Editing a nanobody against a Burkholderiaceae immunity protein

Our starting design was a nanobody of 121 residues, and the prediction could not settle how it sat on its target, immunity protein 8 of a polymorphic toxin system from Burkholderiaceae.

The target sequence was: MKAIVKSMWVDSPTIELDSYVPDNAENFSLWIEVRVGPDDSVGVDDYRVLVCTPEWLRQNVWEPQWGRHMLIVRGYDRAAIETCVRDYIAGCTGDEWGVVAKKIARNLSWEFEDYQN

The nanobody began as: QVQLVESGGGLVQAGGSLRLSCAASGRTDIIKAMGWFRQAPGKEREFVAVVDWQFGLTDYAHSVKGRFTISRDNAKNTVYLQMNSLKPEDTAVYYCAVKSFESKNRGDLYWGQGTQVTVSS

Co-folded model of the target and the binder:
Amino acid sequence: MKAIVKSMWVDSPTIELDSYVPDNAENFSLWIEVRVGPDDSVGVDDYRVLVCTPEWLRQNVWEPQWGRHMLIVRGYDRAAIETCVRDYIAGCTGDEWGVVAKKIARNLSWEFEDYQN
Amino acid sequence: QVQLVESGGGLVQAGGSLRLSCAASGRTDIIKAMGWFRQAPGKEREFVAVVDWQFGLTDYAHSVKGRFTISRDNAKNTVYLQMNSLKPEDTAVYYCAVKSFESKNRGDLYWGQGTQVTVSS
């Protein structure tokens, strides 16, 4: 069973992923929503990843924390970010979706993981 | 266009069990996940459990893990919450919720009317 990225977006009323440009390409963070499913069916699960730079981390993370669900980049490059995410998802394979989903969750946050209302 | 009807709430003594049900109707083709939230008096609504509709993956709030079990019946468009080893702290209105494939925002949920669960000491 193979996973593919079916869409990516930003959960924001004012930001569109296709037109997003950070004020400083080397100092930003962005949660990207990633819709993933089997390549041969209409089923999907949603995940997200925090794309951020070392300078953003230096300015915004003051206490120790686990670096889960982060994609650390030297600077904003949408094509490179998209390729990295798609390549990671394409490498998540297994006999059933539960196995694939666990592999995805090693680096991306499942929509309902630690869900807070 | 998704309507949710909860049932199974009631009064139970501490240590007891209840099973909640929530049936979805209308646009059930858009169901991505179903779950339960609860709201105790004077507190904010909090997450309890979720099951993704297509693959059956589950997650739970830490406070209920090991005591509550969520399950689904896709044929009936129904989600269940088996609540065991109930504590007075579990007293709340329990709300069924649906996340739609058509929604992009995490907070865009369809909500039921709620069912009262009261756990007496």

Every structure and outcome here was computed, with effects drawn from comparing predicted interfaces, and nothing was measured. Numbering runs sequentially along each chain, without an antibody scheme. Edits were always to the nanobody, and each variant was built on and compared with the best design so far, which I call the template.

We began in CDR2 with V50R/D52K, and predicted affinity stood below that of the template. The pair replaced a small hydrophobic side chain and an acid with long, positive ones. Neither design had a reliable placement, so contacts could not explain the drop.

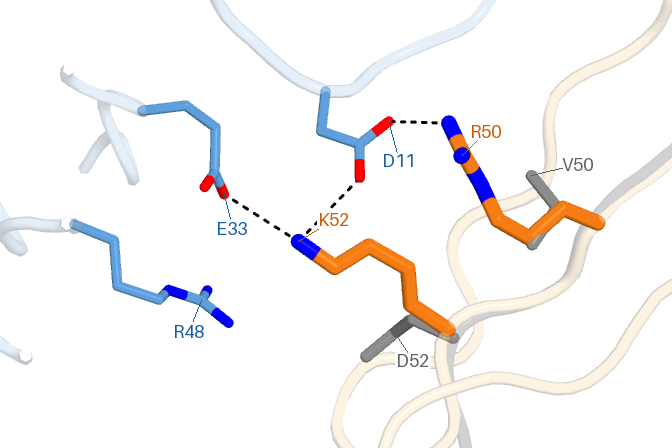
V50R/D52K near target D11, E33 and R48, with the old binder laid onto the new pose, old side chains gray, new ones orange and target residues blue. Only one of the repeated predictions is pictured each time, with dashes for its possible hydrogen bonds; the text counts only contacts that most of the models share.

For the T58V variant, also in CDR2, binding probably persisted unchanged. Valine kept threonine's branched shape while giving up its hydroxyl, and the nanobody's position remained uncertain.

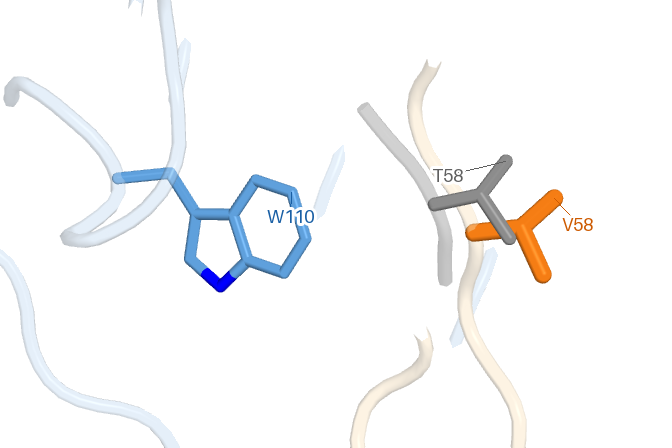
T58V with target W110.

The predicted affinity conferred by L109I, in CDR3, trailed that of the template. Isoleucine moved the side chain's branch closer to the backbone, but without a trustworthy pose we could not say why that mattered.

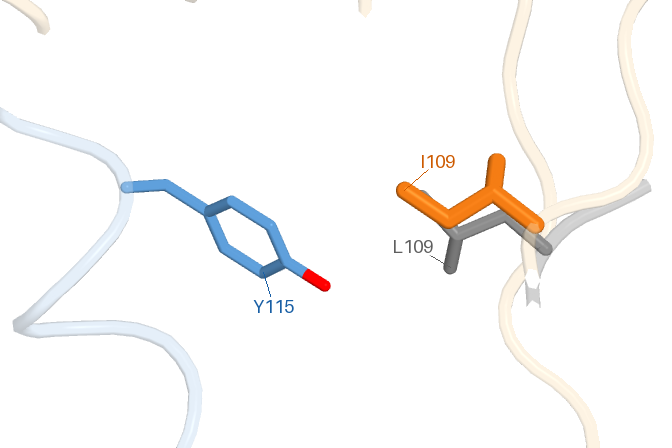
L109I with target Y115.

Back in CDR2, the D59G variant's predicted affinity was maintained. Removing the acid and freeing the backbone left the placement unresolved, and we kept the starting design.

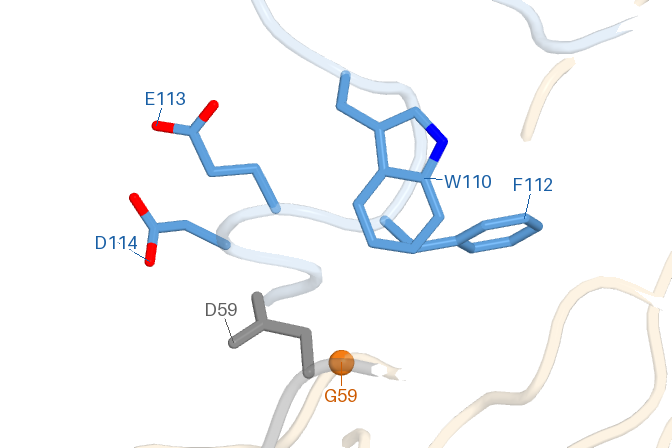
D59G with target W110, F112, E113 and D114.

Then came D52S/L109F, which seemed to help binding in the model. A credible pose appeared, with the nanobody's S52 grazing target D45 and W110, and its F109 resting against target F112 and Y115. Plausibly, serine removed a repulsion from D45 while phenylalanine suited an aromatic patch, although the edits came together and neither could claim the credit. This became the template.

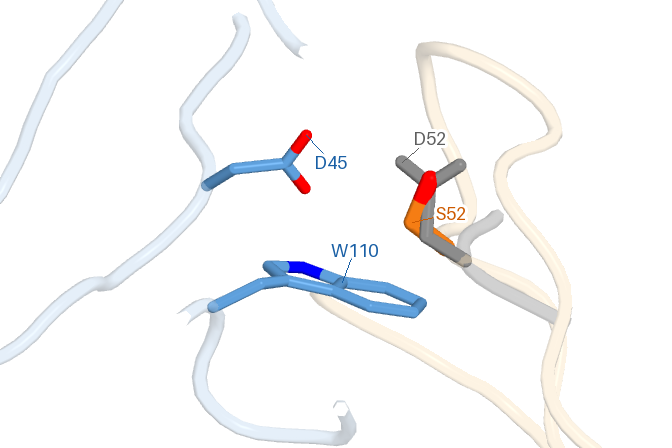
D52S with target D45 and W110.

Basically, S52D/F101L pushed predicted binding nowhere. The restored aspartate sat close to the like charge of target D45. In CDR3, leucine kept the backbone hydrogen bond that phenylalanine had made to target R35, while the nanobody's L57 lost touch with target A101. So an acid at 52 was tolerable, at least in this combination.

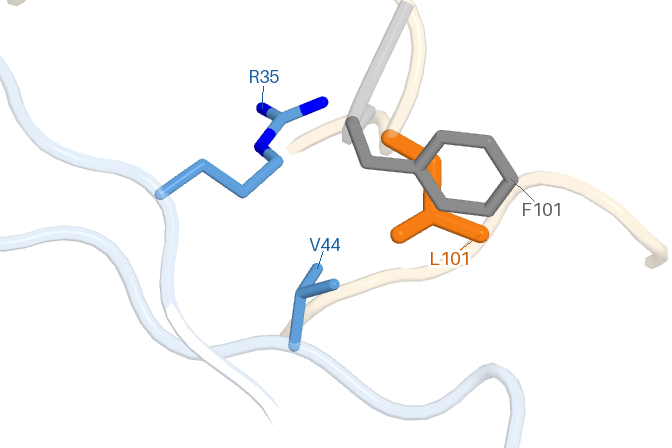
F101L with target R35 and V44.

Predicted affinity after F101L/F109L stood level with that of the template. The backbone bond to target R35 again survived, and leucine at 109 still reached target Y115, though no longer F112. Elsewhere, the nanobody's N105 gained contact with target D11, and its L57 left target A101. Thus each earlier edit could be undone alongside F101L at little apparent cost, leaving their contributions unresolved. We kept S52 and F109.

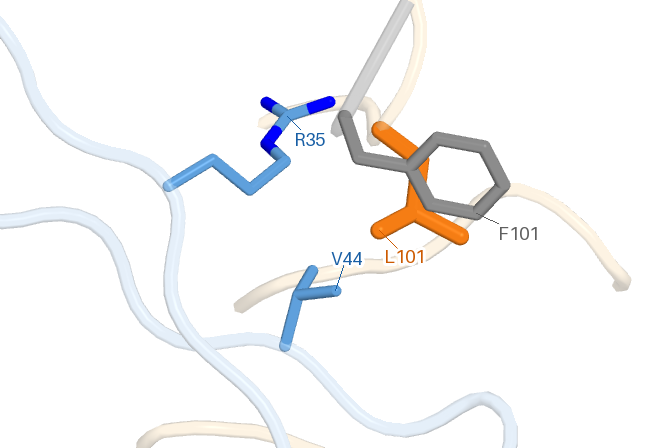
F101L with target R35 and V44.

For the R106I variant, in CDR3, binding probably deteriorated. The arginine had formed a salt bridge with target E33, hydrogen-bonded to the backbone of E111, and lain against E111 and R48, despite sharing R48's charge. Its own backbone had bonded to target D11. With isoleucine, the pose became unreliable, suggesting that arginine's reach and charge helped anchor the loop.

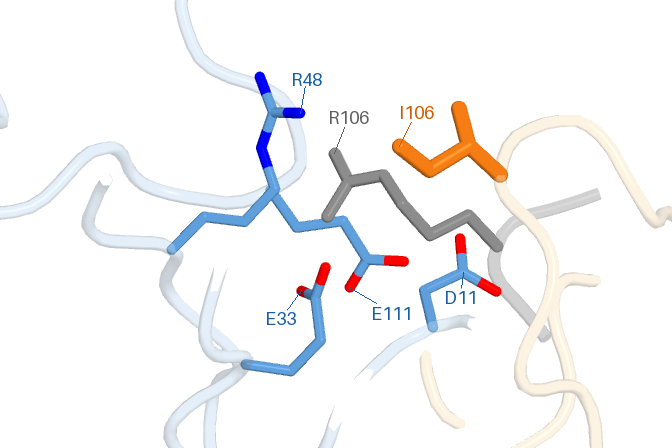
R106I with target D11, E33, R48 and E111.

The predicted affinity conferred by T58P trailed that of the template. Threonine had only brushed target W110, yet with proline the model no longer placed the nanobody convincingly. So faint a contact hardly explained this; proline may instead have distorted the CDR2 backbone.

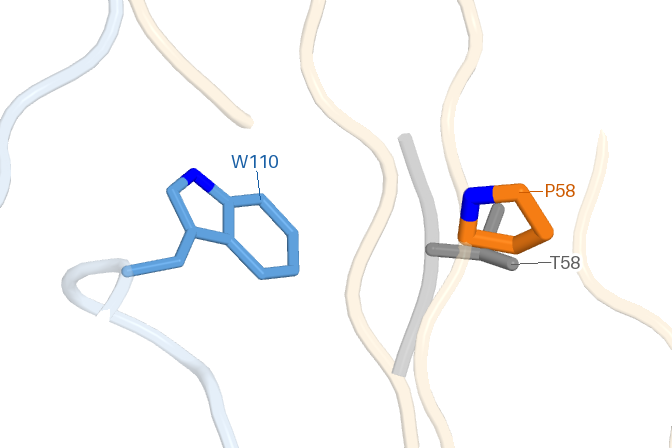
T58P with target W110.

The F101E variant's predicted affinity increased. Glutamate retained the backbone bond to target R35 and added contact with V44. The nanobody's S103 also gained a backbone hydrogen bond to R35, while its L57 lost target A101. An acid might suit the neighborhood of that arginine, although no salt bridge appeared, and the loop may simply have seated better. We carried E101 forward.

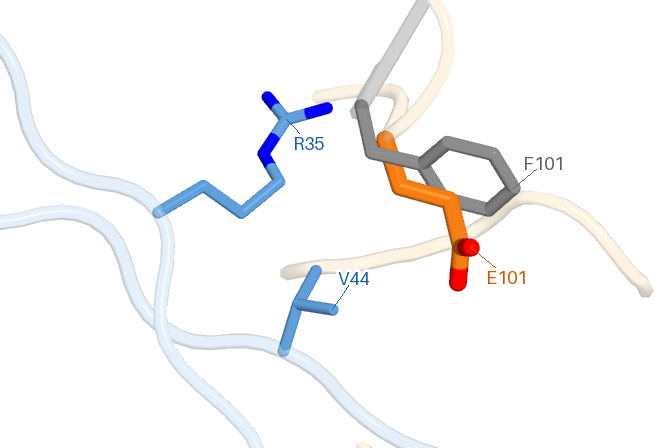
F101E with target R35 and V44.

Further along CDR3, K104R seemed not to matter for predicted binding. Lysine and arginine both lay against target W9 and made a backbone hydrogen bond to it, so either long, basic side chain apparently served.

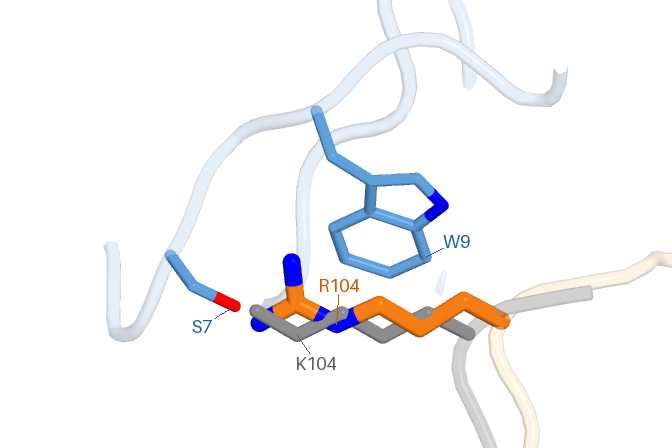
K104R with target S7 and W9.

In CDR2, Q54L/T58G pushed predicted binding downward. Glutamine had rested on target G43, whereas leucine spread across P38, G43, V44, D45 and W97. Glycine at 58, like threonine, just skimmed target W110. The nanobody's S52 gained a hydrogen bond to D45 and closer contact with W110, but its F55 left P38, G43 and V44 and met target G98. Leucine may have displaced a well-fitted ring, or glycine may have loosened the backbone; this variant could not separate the two.

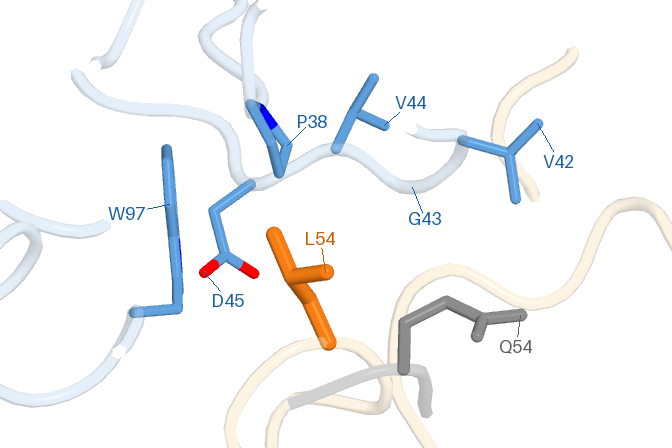
Q54L with target P38, V42, G43, V44, D45 and W97.

Predicted affinity after N105R, in CDR3, stood above that of the template. Asparagine had scarcely reached target D11, whereas arginine formed a salt bridge with it. A longer, positive side chain facing an acidic loop residue was the likely explanation, and R105 joined the template.

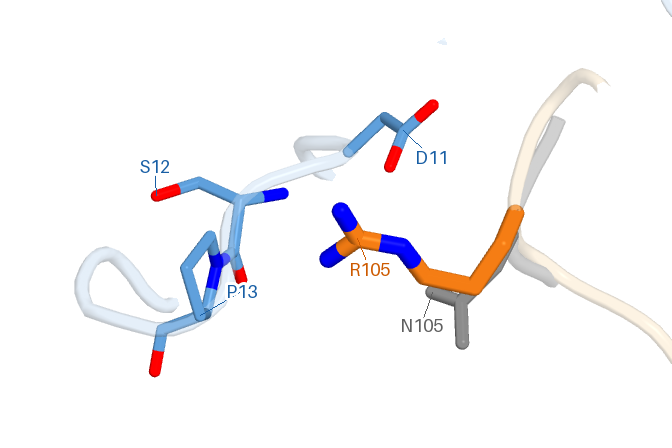
N105R with target D11, S12 and P13.

For the R105P variant, binding probably deteriorated, and by a wide margin. Proline gave up the salt bridge and lay against target W9, D46 and E111 instead. The nanobody also lost K32's packing against target D46, K99's against F112, and S103's backbone bond to R35. The damage extended well beyond one charge pair, suggesting that proline had reshaped the loop.

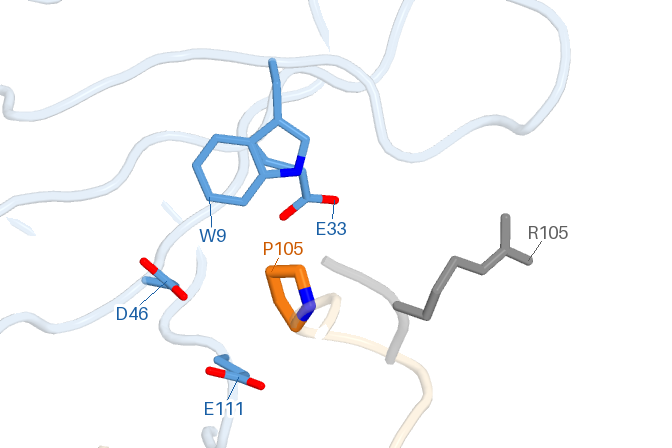
R105P with target W9, E33, D46 and E111, with the old binder laid onto the new pose.

The predicted affinity conferred by A33P/L57Y, in CDR1 and CDR2 respectively, trailed far behind that of the template. Proline touched target F112 as alanine had, while tyrosine kept leucine's contact with W110 but traded W97 for A101. The whole pose shifted. The nanobody's V50 met target W110 and its W53 met P38 and G43, but its K32, Q54 and F55 lost their packing against D46, G43 and P38, respectively. Either the rigid proline or the bulkier ring could have forced that move.

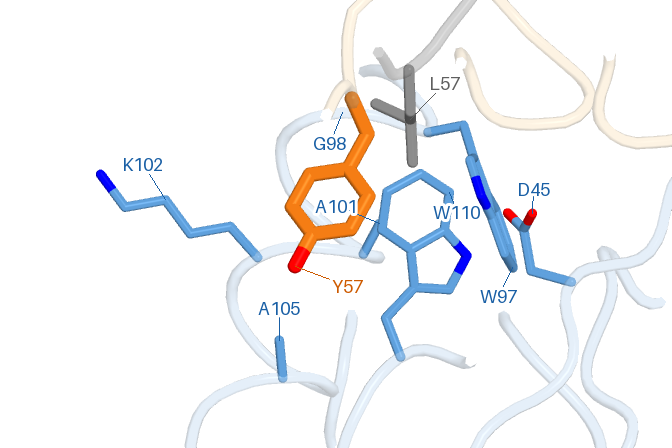
L57Y with target D45, W97, G98, A101, K102, A105 and W110.

The E101L variant's predicted affinity decreased. Leucine kept the backbone bond to target R35 but lost V44, and the nanobody's L57 came away from target W110. The nanobody's D59 moved from the like-charged target D114 to Q116, exchanging one hydrogen bond for another. Glutamate had now outperformed both phenylalanine and leucine, suggesting that the shared backbone bond was only part of what this position offered.

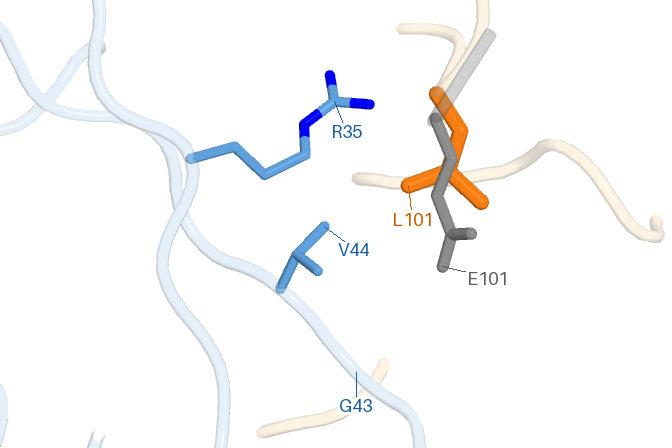
E101L with target R35, G43 and V44.

Tried on the current template, K104R seemed to make no difference to predicted binding. Arginine preserved both interactions with target W9 and added a hydrogen bond to target S7. That bond brought no evident benefit, so lysine stayed.

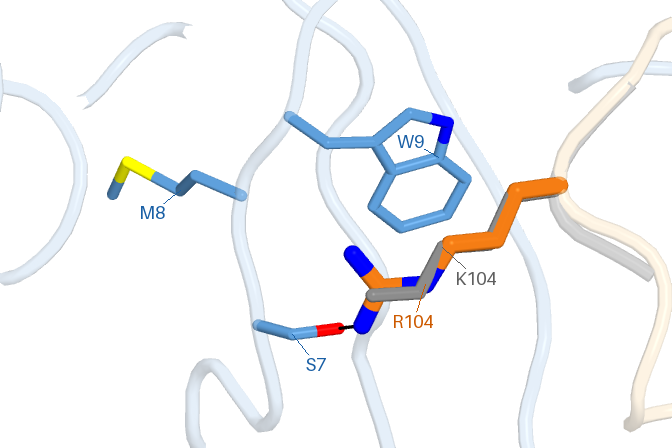
K104R with target S7, M8 and W9.

The best design overall therefore carried D52S/F101E/N105R/L109F. Its predicted binding was far better than that of the starting design, although confidence in its interface was only moderate.

Its sequence was: QVQLVESGGGLVQAGGSLRLSCAASGRTDIIKAMGWFRQAPGKEREFVAVVSWQFGLTDYAHSVKGRFTISRDNAKNTVYLQMNSLKPEDTAVYYCAVKSEESKRRGDFYWGQGTQVTVSS

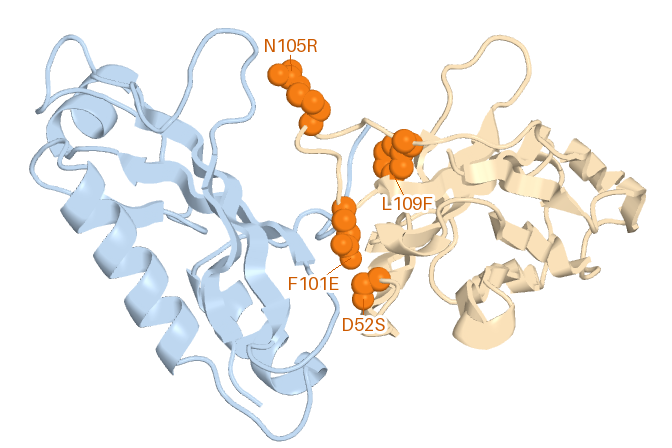
The final complex, with the target pale blue, the nanobody pale orange and side chains that differ from the start as orange spheres.

So what did this target want from a binder? The predictions favored long, positive side chains facing its acids: the nanobody's R105 against target D11, and R106 against E33. K32 and K99, never edited, made further salt bridges, both to target E111 and K32 also to D46. Glutamate was preferred at 101, where it touched target V44 and, along with S103, made a backbone bond to R35. Position 104 accepted lysine or arginine against target W9.

The rest of the modelled interface was largely hydrophobic. The nanobody's A33, V50 and F109 met target F112, while F109 and framework residues F37 and F47 met Y115. Its F55 covered target P38, G43 through D45, and W97, and its L57 lay against W97 and W110. Serine at 52 and phenylalanine at 109 were favored as a pair, with neither shown to be essential.

The predictions argued against proline at 58 or 105, isoleucine at 106, and a hydrophobic replacement for E101. They also disfavored Q54L/T58G and A33P/L57Y as pairs and, on weaker evidence without a settled pose, V50R/D52K and L109I. Above all, they favored edits that strengthened CDR3's polar contacts while leaving the surrounding packing largely in place, since new contacts repeatedly failed to compensate for disturbing established ones.